# Substitutions in a minibinder against a polymer-forming cytoskeletal protein

The target is a polymer-forming cytoskeletal protein from candidate phyla bacteria.

Target sequence: MALFKKRELLAQVAHAETIVGGGVTLSGKIEAKHNIQINGTFSGEIVAEGDVIVGSDGEVNAPINAKNATIAGTVNGNVNVVNELDILSTGKIFGDISAKTLSVKSGGILSGRSIMHGKIEDQKIVKPTYETE

Starting binder: SSNELVLTLPADDYSLEEVRRVVERAIREGRNVLFRLVDPKGHVADVFLRPAPSGRLALDEYKLYAGFDPEAPNRFRRALARRFGVEFPDQ

Modelled complex:
Amino acid sequence: MALFKKRELLAQVAHAETIVGGGVTLSGKIEAKHNIQINGTFSGEIVAEGDVIVGSDGEVNAPINAKNATIAGTVNGNVNVVNELDILSTGKIFGDISAKTLSVKSGGILSGRSIMHGKIEDQKIVKPTYETE
Amino acid sequence: SSNELVLTLPADDYSLEEVRRVVERAIREGRNVLFRLVDPKGHVADVFLRPAPSGRLALDEYKLYAGFDPEAPNRFRRALARRFGVEFPDQ
């Protein structure tokens, strides 16, 4: 299976039990065992055991700790995820990130350091290869 | 899939001429390209390119996997832009 096709097939819409709606301005600390979606302005701290989604109109002025994160809006703060961080074409992160996998779509902005954590099984050194297809 | 080219390269010692051939072929044939960079410890970074209306290739997405040094794929992306005219919107 080609990696281009696999990428496209894995796109998902997350369900969130905690939503900060568009036009809302909220400050504080969100701690949740489930998914969080931010479509408004939030300041403070976000800690989720699930996924965090920052919608295209969302603005987060807070550190984010999550299992996975998808960023289509703006984050001013560090983003620490256990697994995957996905910065979409409209997404902007101003801060350092820590993730097992980082994906950045064309147009996405990451201004800060990246730390890629986690283990990969031992692998042999790979020599250059060419595929005509 | 017949519409993509895949090239796996050592992250620290890749041939620019081999990269050039793949870029030029992709432009000529209207095909997507995946460059997979692999460092000596087996860490991976992927750079996905698509044909652009300009007639060049443009960045579609990049991915970094566990342990990969972000500077190596940054150097690669800069080389693609400077040497092969690959488009990187907003960068």

All structures and outcomes here are computed predictions, and none has been tested experimentally.

## 1. G42E/F68W

The predicted effect of G42E/F68W is negative. In the starting binder, G42 only grazes target I120 and Q123, and F68 grazes target M116. The variant cannot be placed reliably on the target. Both substitutions add bulk at the edge of the interface, so crowding is plausible, but either could be responsible.

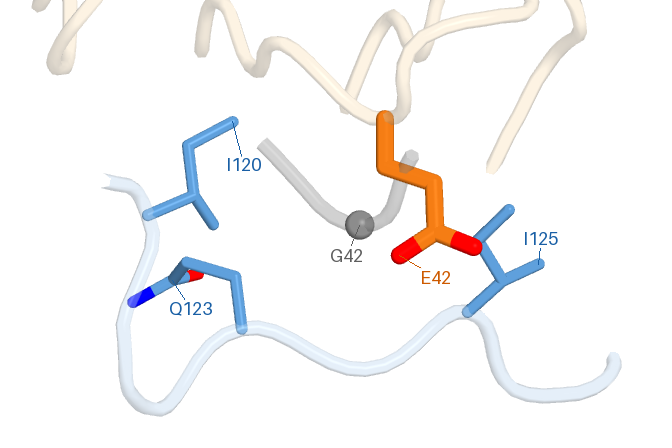
G42E near target I120, Q123 and I125, with the old side chain gray, the new one orange and target residues blue. Each close-up shows one of several predicted models, with close polar atoms joined by dashes; the text counts only contacts that most of the models share.

## 2. S2P/L16E

S2P/L16E is computed to be favorable, and this variant becomes the parent sequence. Binder position 2 brushes target E133 as either serine or proline, while position 16, in the first helix, has no lasting target contact either way. Binder V6 even loses its backbone hydrogen bond to target E131, so the contacts do not explain the gain.

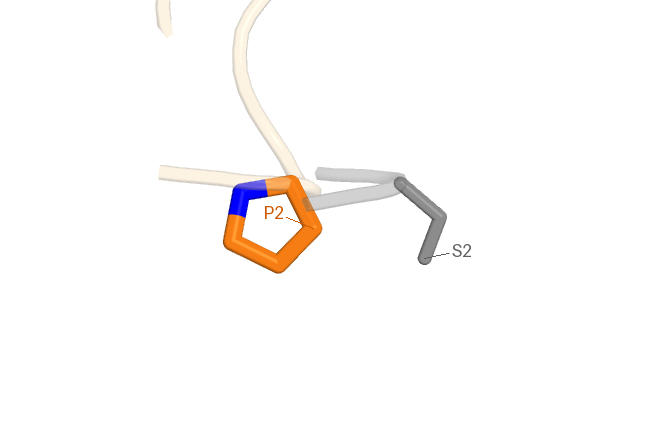
S2P, with the old binder laid onto the new pose and no target residue close enough to draw.

## 3. E61H/A66D

For E61H/A66D, the predicted effect is strongly negative, and no dependable pose emerges. In the parent sequence, E61 on strand 4 forms a salt bridge with target K105. Binder A66, in the following loop, makes a backbone hydrogen bond to target K100 and rests against target G118. Histidine gives up the negative charge at one site and aspartate brings one into close quarters at the other; either might hurt.

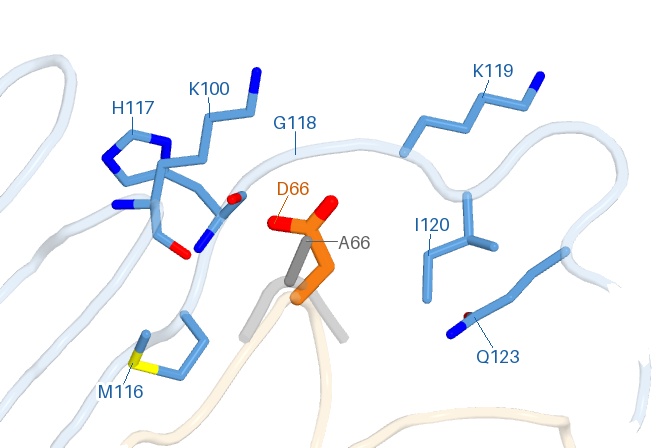
A66D among target K100, M116, H117, G118 and K119.

## 4. R31M/L64F

R31M/L64F is computed to be highly unfavorable, leaving the binder's placement uncertain. Methionine cannot reproduce the salt bridge from binder R31 to target E133. Binder L64 pairs its backbone with target L102 and nestles against L102 and M116, a hydrophobic spot that may be too tight for a rigid aromatic ring. The two effects cannot be separated here.

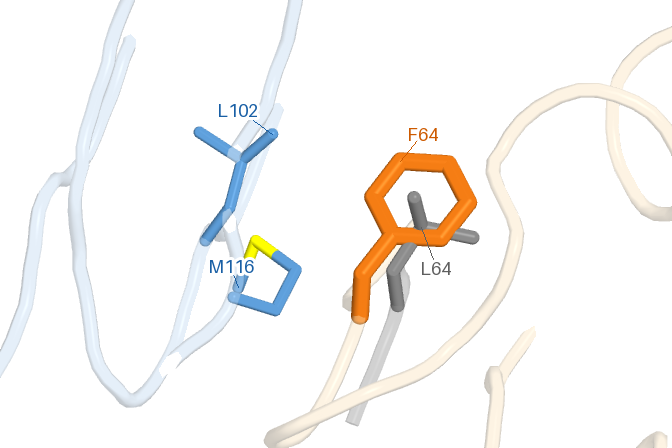
L64F beside target L102 and M116.

## 5. L5D/A66L

With L5D/A66L, the predicted effect is large and negative, and there is no trustworthy pose. Binder L5 has no persistent target contact in the parent sequence, though aspartate is a poor strand former and could disturb strand 1. Binder A66 lies against target G118, where leucine may simply not fit.

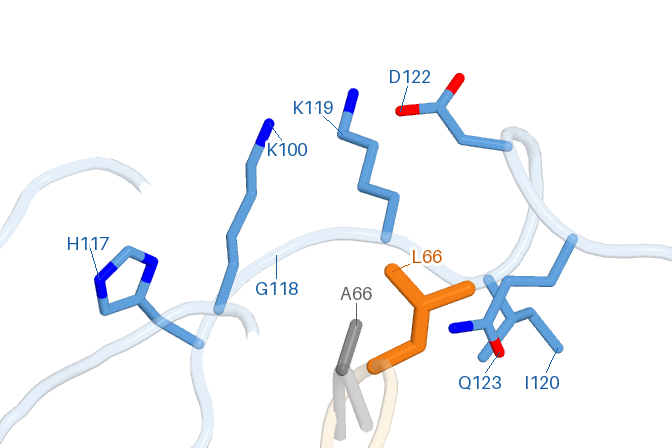
A66L near target K100, G118, K119 and Q123, with the variant laid onto the earlier pose.

## 6. Y62T

Y62T alone is computed to be very unfavorable. Binder Y62 forms backbone hydrogen bonding with target V104 and lays its side chain against that valine. Threonine suits strands and offers the same backbone groups, yet the complex is no longer modelled convincingly. This suggests that the tyrosine side chain itself matters.

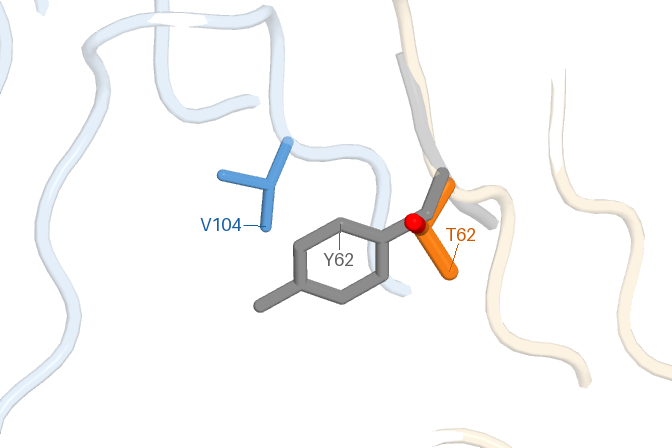
Y62T beside target V104, with the variant laid onto the earlier pose.

## 7. P70T

The predicted effect of P70T is negative. Both proline and threonine at this position in binder helix 2 touch target S114, and binder P2 gains contact with target E133. These contacts offer no explanation for the decline.

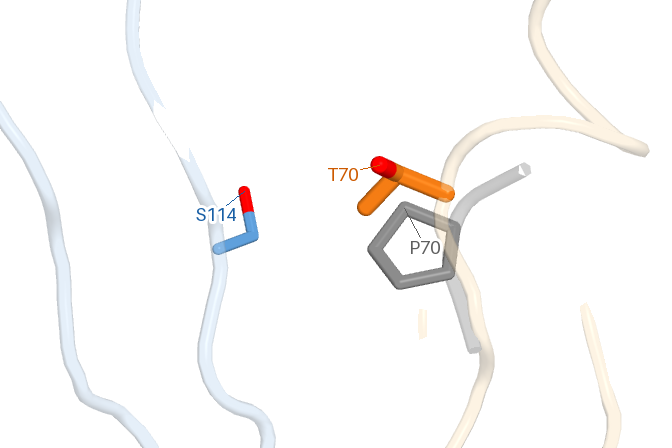
P70T next to target S114.

## 8. L64F/A66N

L64F/A66N comes out as strongly unfavorable in the computation, without a credible pose. It enlarges both the binder leucine that meets target L102 and M116 and the alanine that meets target G118. Aspartate, leucine and asparagine at 66 have all accompanied large losses, which hints at a size limit, although each came with another substitution.

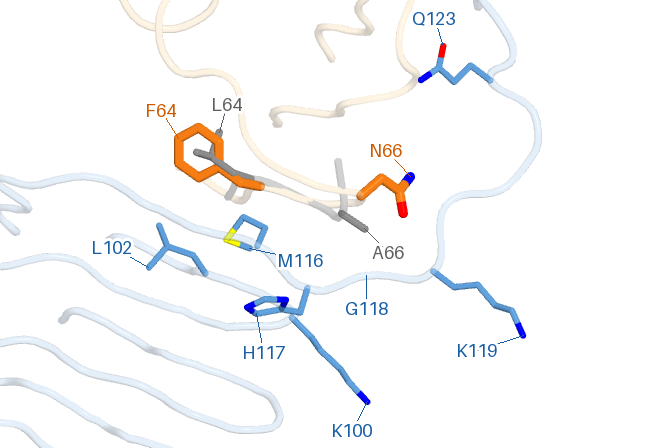
L64F/A66N against target K100, L102, M116 and G118.

## 9. V38M/K63N

V38M/K63N has a negative predicted effect. Binder V38, on strand 2, contacts target V126, and methionine does not keep that contact. Binder N63 stays against target S103, as lysine does, and adds a hydrogen bond to it.

Elsewhere, binder V6 and L34 reach target P128 and binder R36 hydrogen bonds to the backbone of target V126, while binder L7 leaves target Y130. New hydrogen bonds evidently do not guarantee a better design.

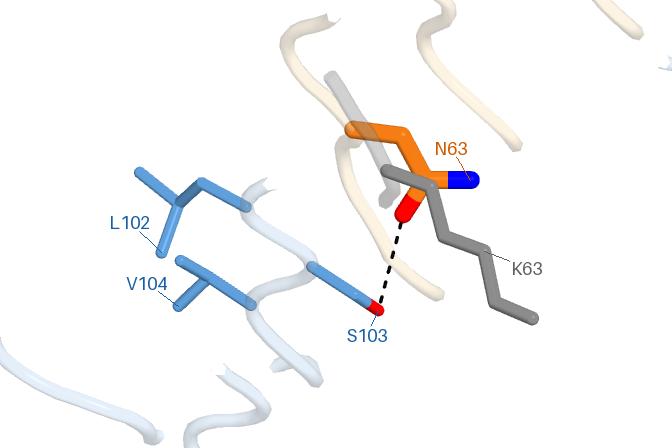
K63N alongside target L102, S103 and V104.

## 10. D90E

The predicted effect of D90E is neutral, so the parent sequence stays. Binder D90, near the C-terminus, touches target G107. The longer glutamate keeps the charge but loses that contact, while binder P89 picks up target S106. This looks like an even trade at the periphery.

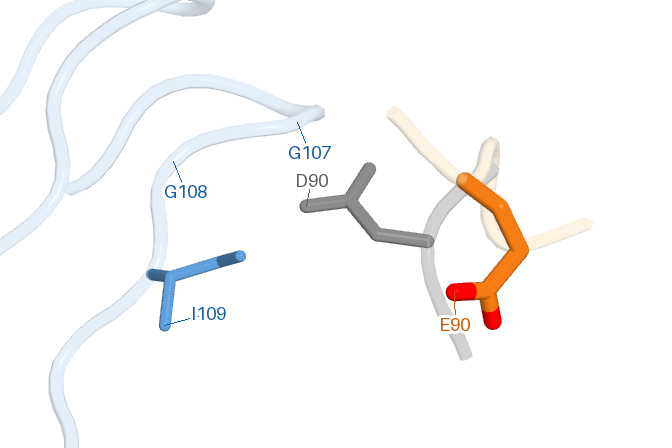
D90E near target G107, G108 and I109.

## 11. L59Y/P70Q

L59Y/P70Q is computed to be roughly neutral and is not carried forward. Binder L59 leans on target S106 and hydrogen bonds to it through its backbone; tyrosine still touches S106 but bonds to the backbone of target V104 instead. Binder Q70 exchanges proline's contact with target S114 for a hydrogen bond to the backbone of target G112.

The binder shifts, its Y65 meeting target Q123 and its A66 losing the backbone bond to target K100. Gains and losses may cancel.

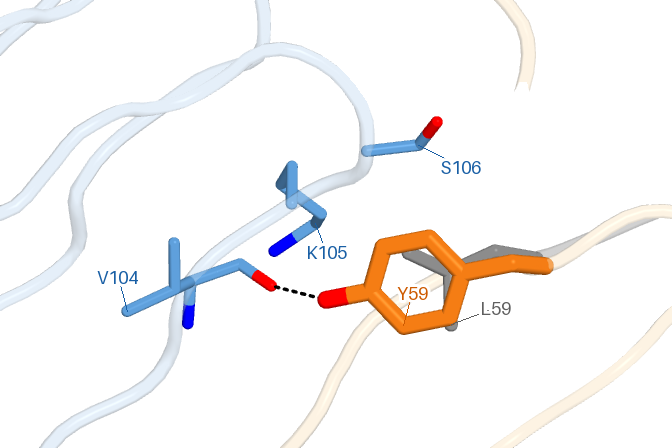
L59Y by target V104, K105 and S106, with the old binder laid onto the new pose.

## 12. R31N/Y62K

For R31N/Y62K, the predicted effect is sharply negative, with no well-defined complex. Asparagine removes the charge that binder R31 pairs with target E133, and lysine replaces the ring over target V104 with a flexible, charged chain. Given Y62T, position 62 could account for the loss, though R31N may contribute.

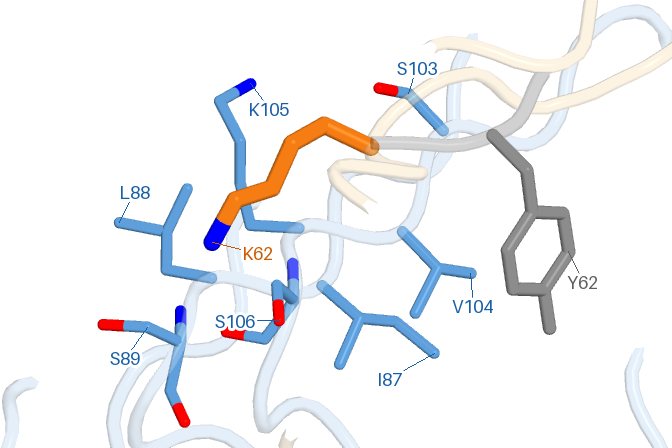
Y62K near target S103, V104, K105 and S106, with the variant laid onto the earlier pose.

## 13. Y62F

Y62F is computed to be highly unfavorable. Phenylalanine retains the ring that meets target V104 and lacks only the hydroxyl, yet the binder finds no reliable position. Aromatic bulk therefore seems insufficient. The tyrosine's contacts with the target do not reveal why its hydroxyl should matter.

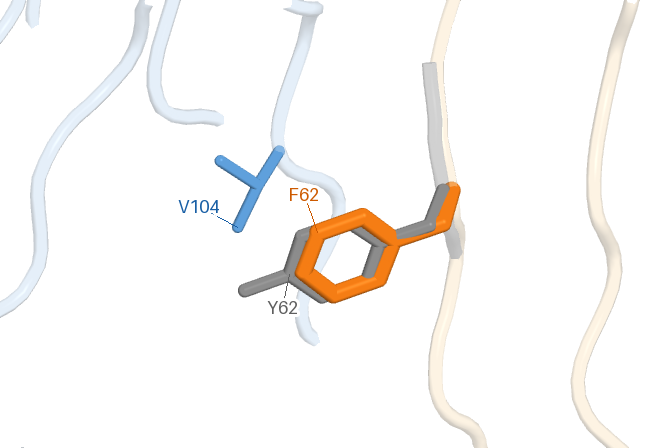
Y62F beside target V104.

## 14. P10S/D60E

The predicted effect of P10S/D60E is positive, making this the new parent sequence. Binder P10, on strand 1, sits against target P128 and Y130, whereas serine has no stable contact. On strand 4, E60 preserves the backbone pairing that D60 makes with target S106.

The pose moves, and binder L7 loses target Y130. Both new residues generally suit strands better than those they replace, which might help, but neither is tested alone.

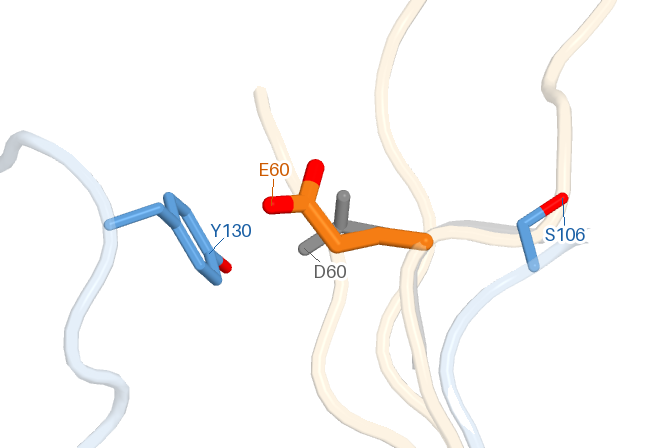
D60E with target S106 and Y130, the old binder laid onto the new pose.

## 15. F48E/E61Y

F48E/E61Y is computed to be strongly unfavorable. Binder Y61 still lies against target K105 but cannot form glutamate's salt bridge, and relieving the nearby like charge of target D86 does not rescue the variant. The pose shifts, bringing binder R36 onto target P128.

Binder position 48, on strand 3, stays out of regular target contact, but exchanging phenylalanine for a charge could unsettle the fold. The lost salt bridge is thus only one candidate.

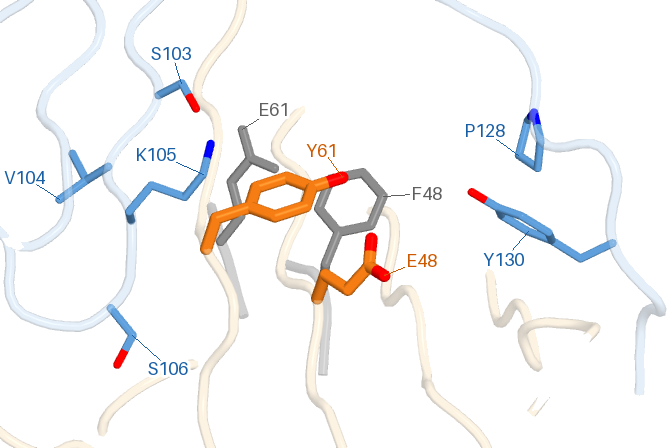
F48E/E61Y with target S103, V104, K105, S106, P128 and Y130.

## 16. P73L

P73L has a positive predicted effect and joins the parent sequence. Neither residue at this position in binder helix 2 holds a target contact. Elsewhere, binder L5 meets target E131, binder R31 forms a salt bridge with that glutamate, and binder L34 settles on target P128. The benefit is presumably indirect, perhaps because leucine supports a helix better than proline does.

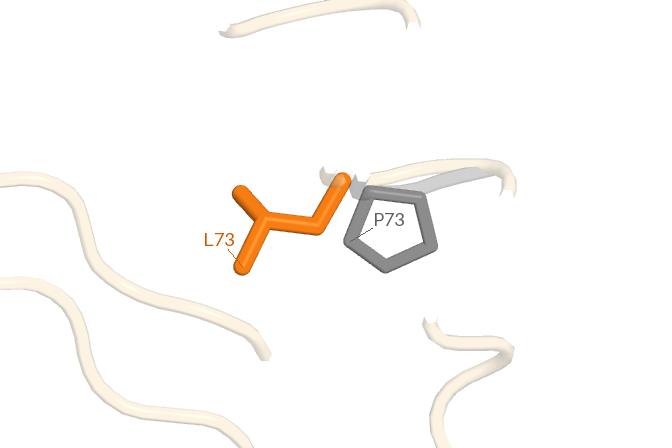
P73L, with no target residue close enough to draw.

## 17. Y62F/D90K

The computation finds Y62F/D90K very unfavorable. This time binder F62 keeps both the backbone pairing and the side-chain contact with target V104, and position 90 has no consistent target contact with either charge. Binder V6 gains target Y130, while binder L5 loses target E131. These small changes hardly explain so large a drop, but it agrees with Y62F alone.

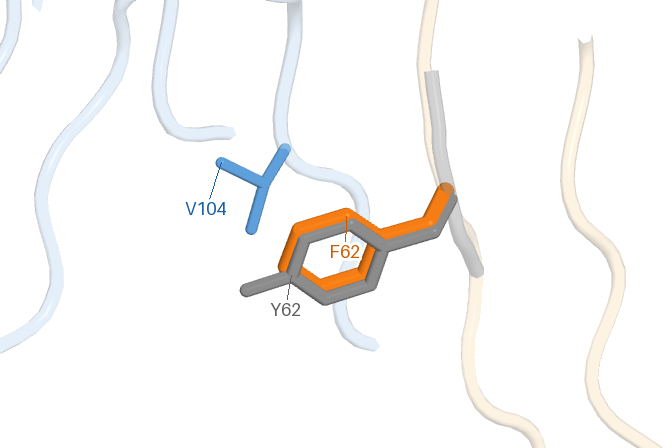
Y62F next to target V104.

## What the predictions favor

The best design is the variant from section 16, carrying S2P/P10S/L16E/D60E/P73L. It is computed to be far more favorable than the start, with a confidently modelled interface.

Final binder: SPNELVLTLSADDYSEEEVRRVVERAIREGRNVLFRLVDPKGHVADVFLRPAPSGRLALEEYKLYAGFDPEALNRFRRALARRFGVEFPDQ

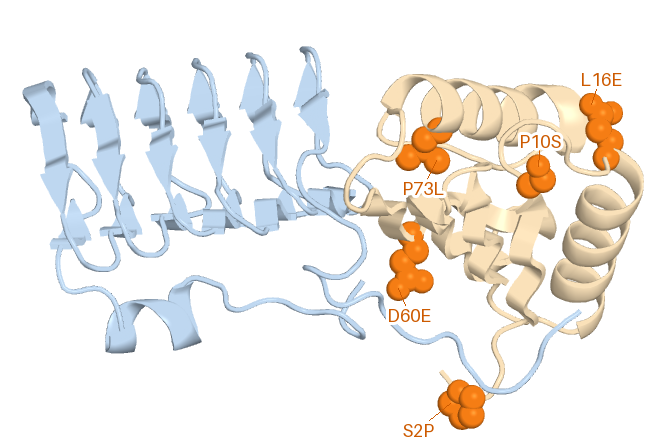
The final complex, with the target pale blue, the binder pale orange and side chains that differ from the start as orange spheres.

The predictions favor a binder strand that pairs with the target's strand, with backbone bonds from binder E60, Y62, L64 and A66 to target S106, V104, L102 and K100, and from binder G67 to target M116. Tyrosine at binder position 62 is the clearest preference, since even phenylalanine fares much worse. With weaker evidence, from paired substitutions, they favor glutamate at 61 opposite target K105, leucine at 64 against target L102 and M116, and a small alanine at 66 against target G118. Proline at 70 is preferred to threonine.

The target's C-terminal tail supplies a second surface. Binder H43, V44 and Y65 meet its I120 and I125, binder R36 bonds to its V126 backbone, binder V6 and L34 cover its P128, and binder R31 pairs with its E131. Hydrophobic contacts and a positive charge appear to suit this stretch, though the exact partners vary between designs.

The predictions argue against replacing binder Y62, enlarging positions 64 or 66, or removing the charge at 61. They favor leaving that central strand largely intact and adjusting its surroundings, as none of the retained substitutions creates a new target contact of its own.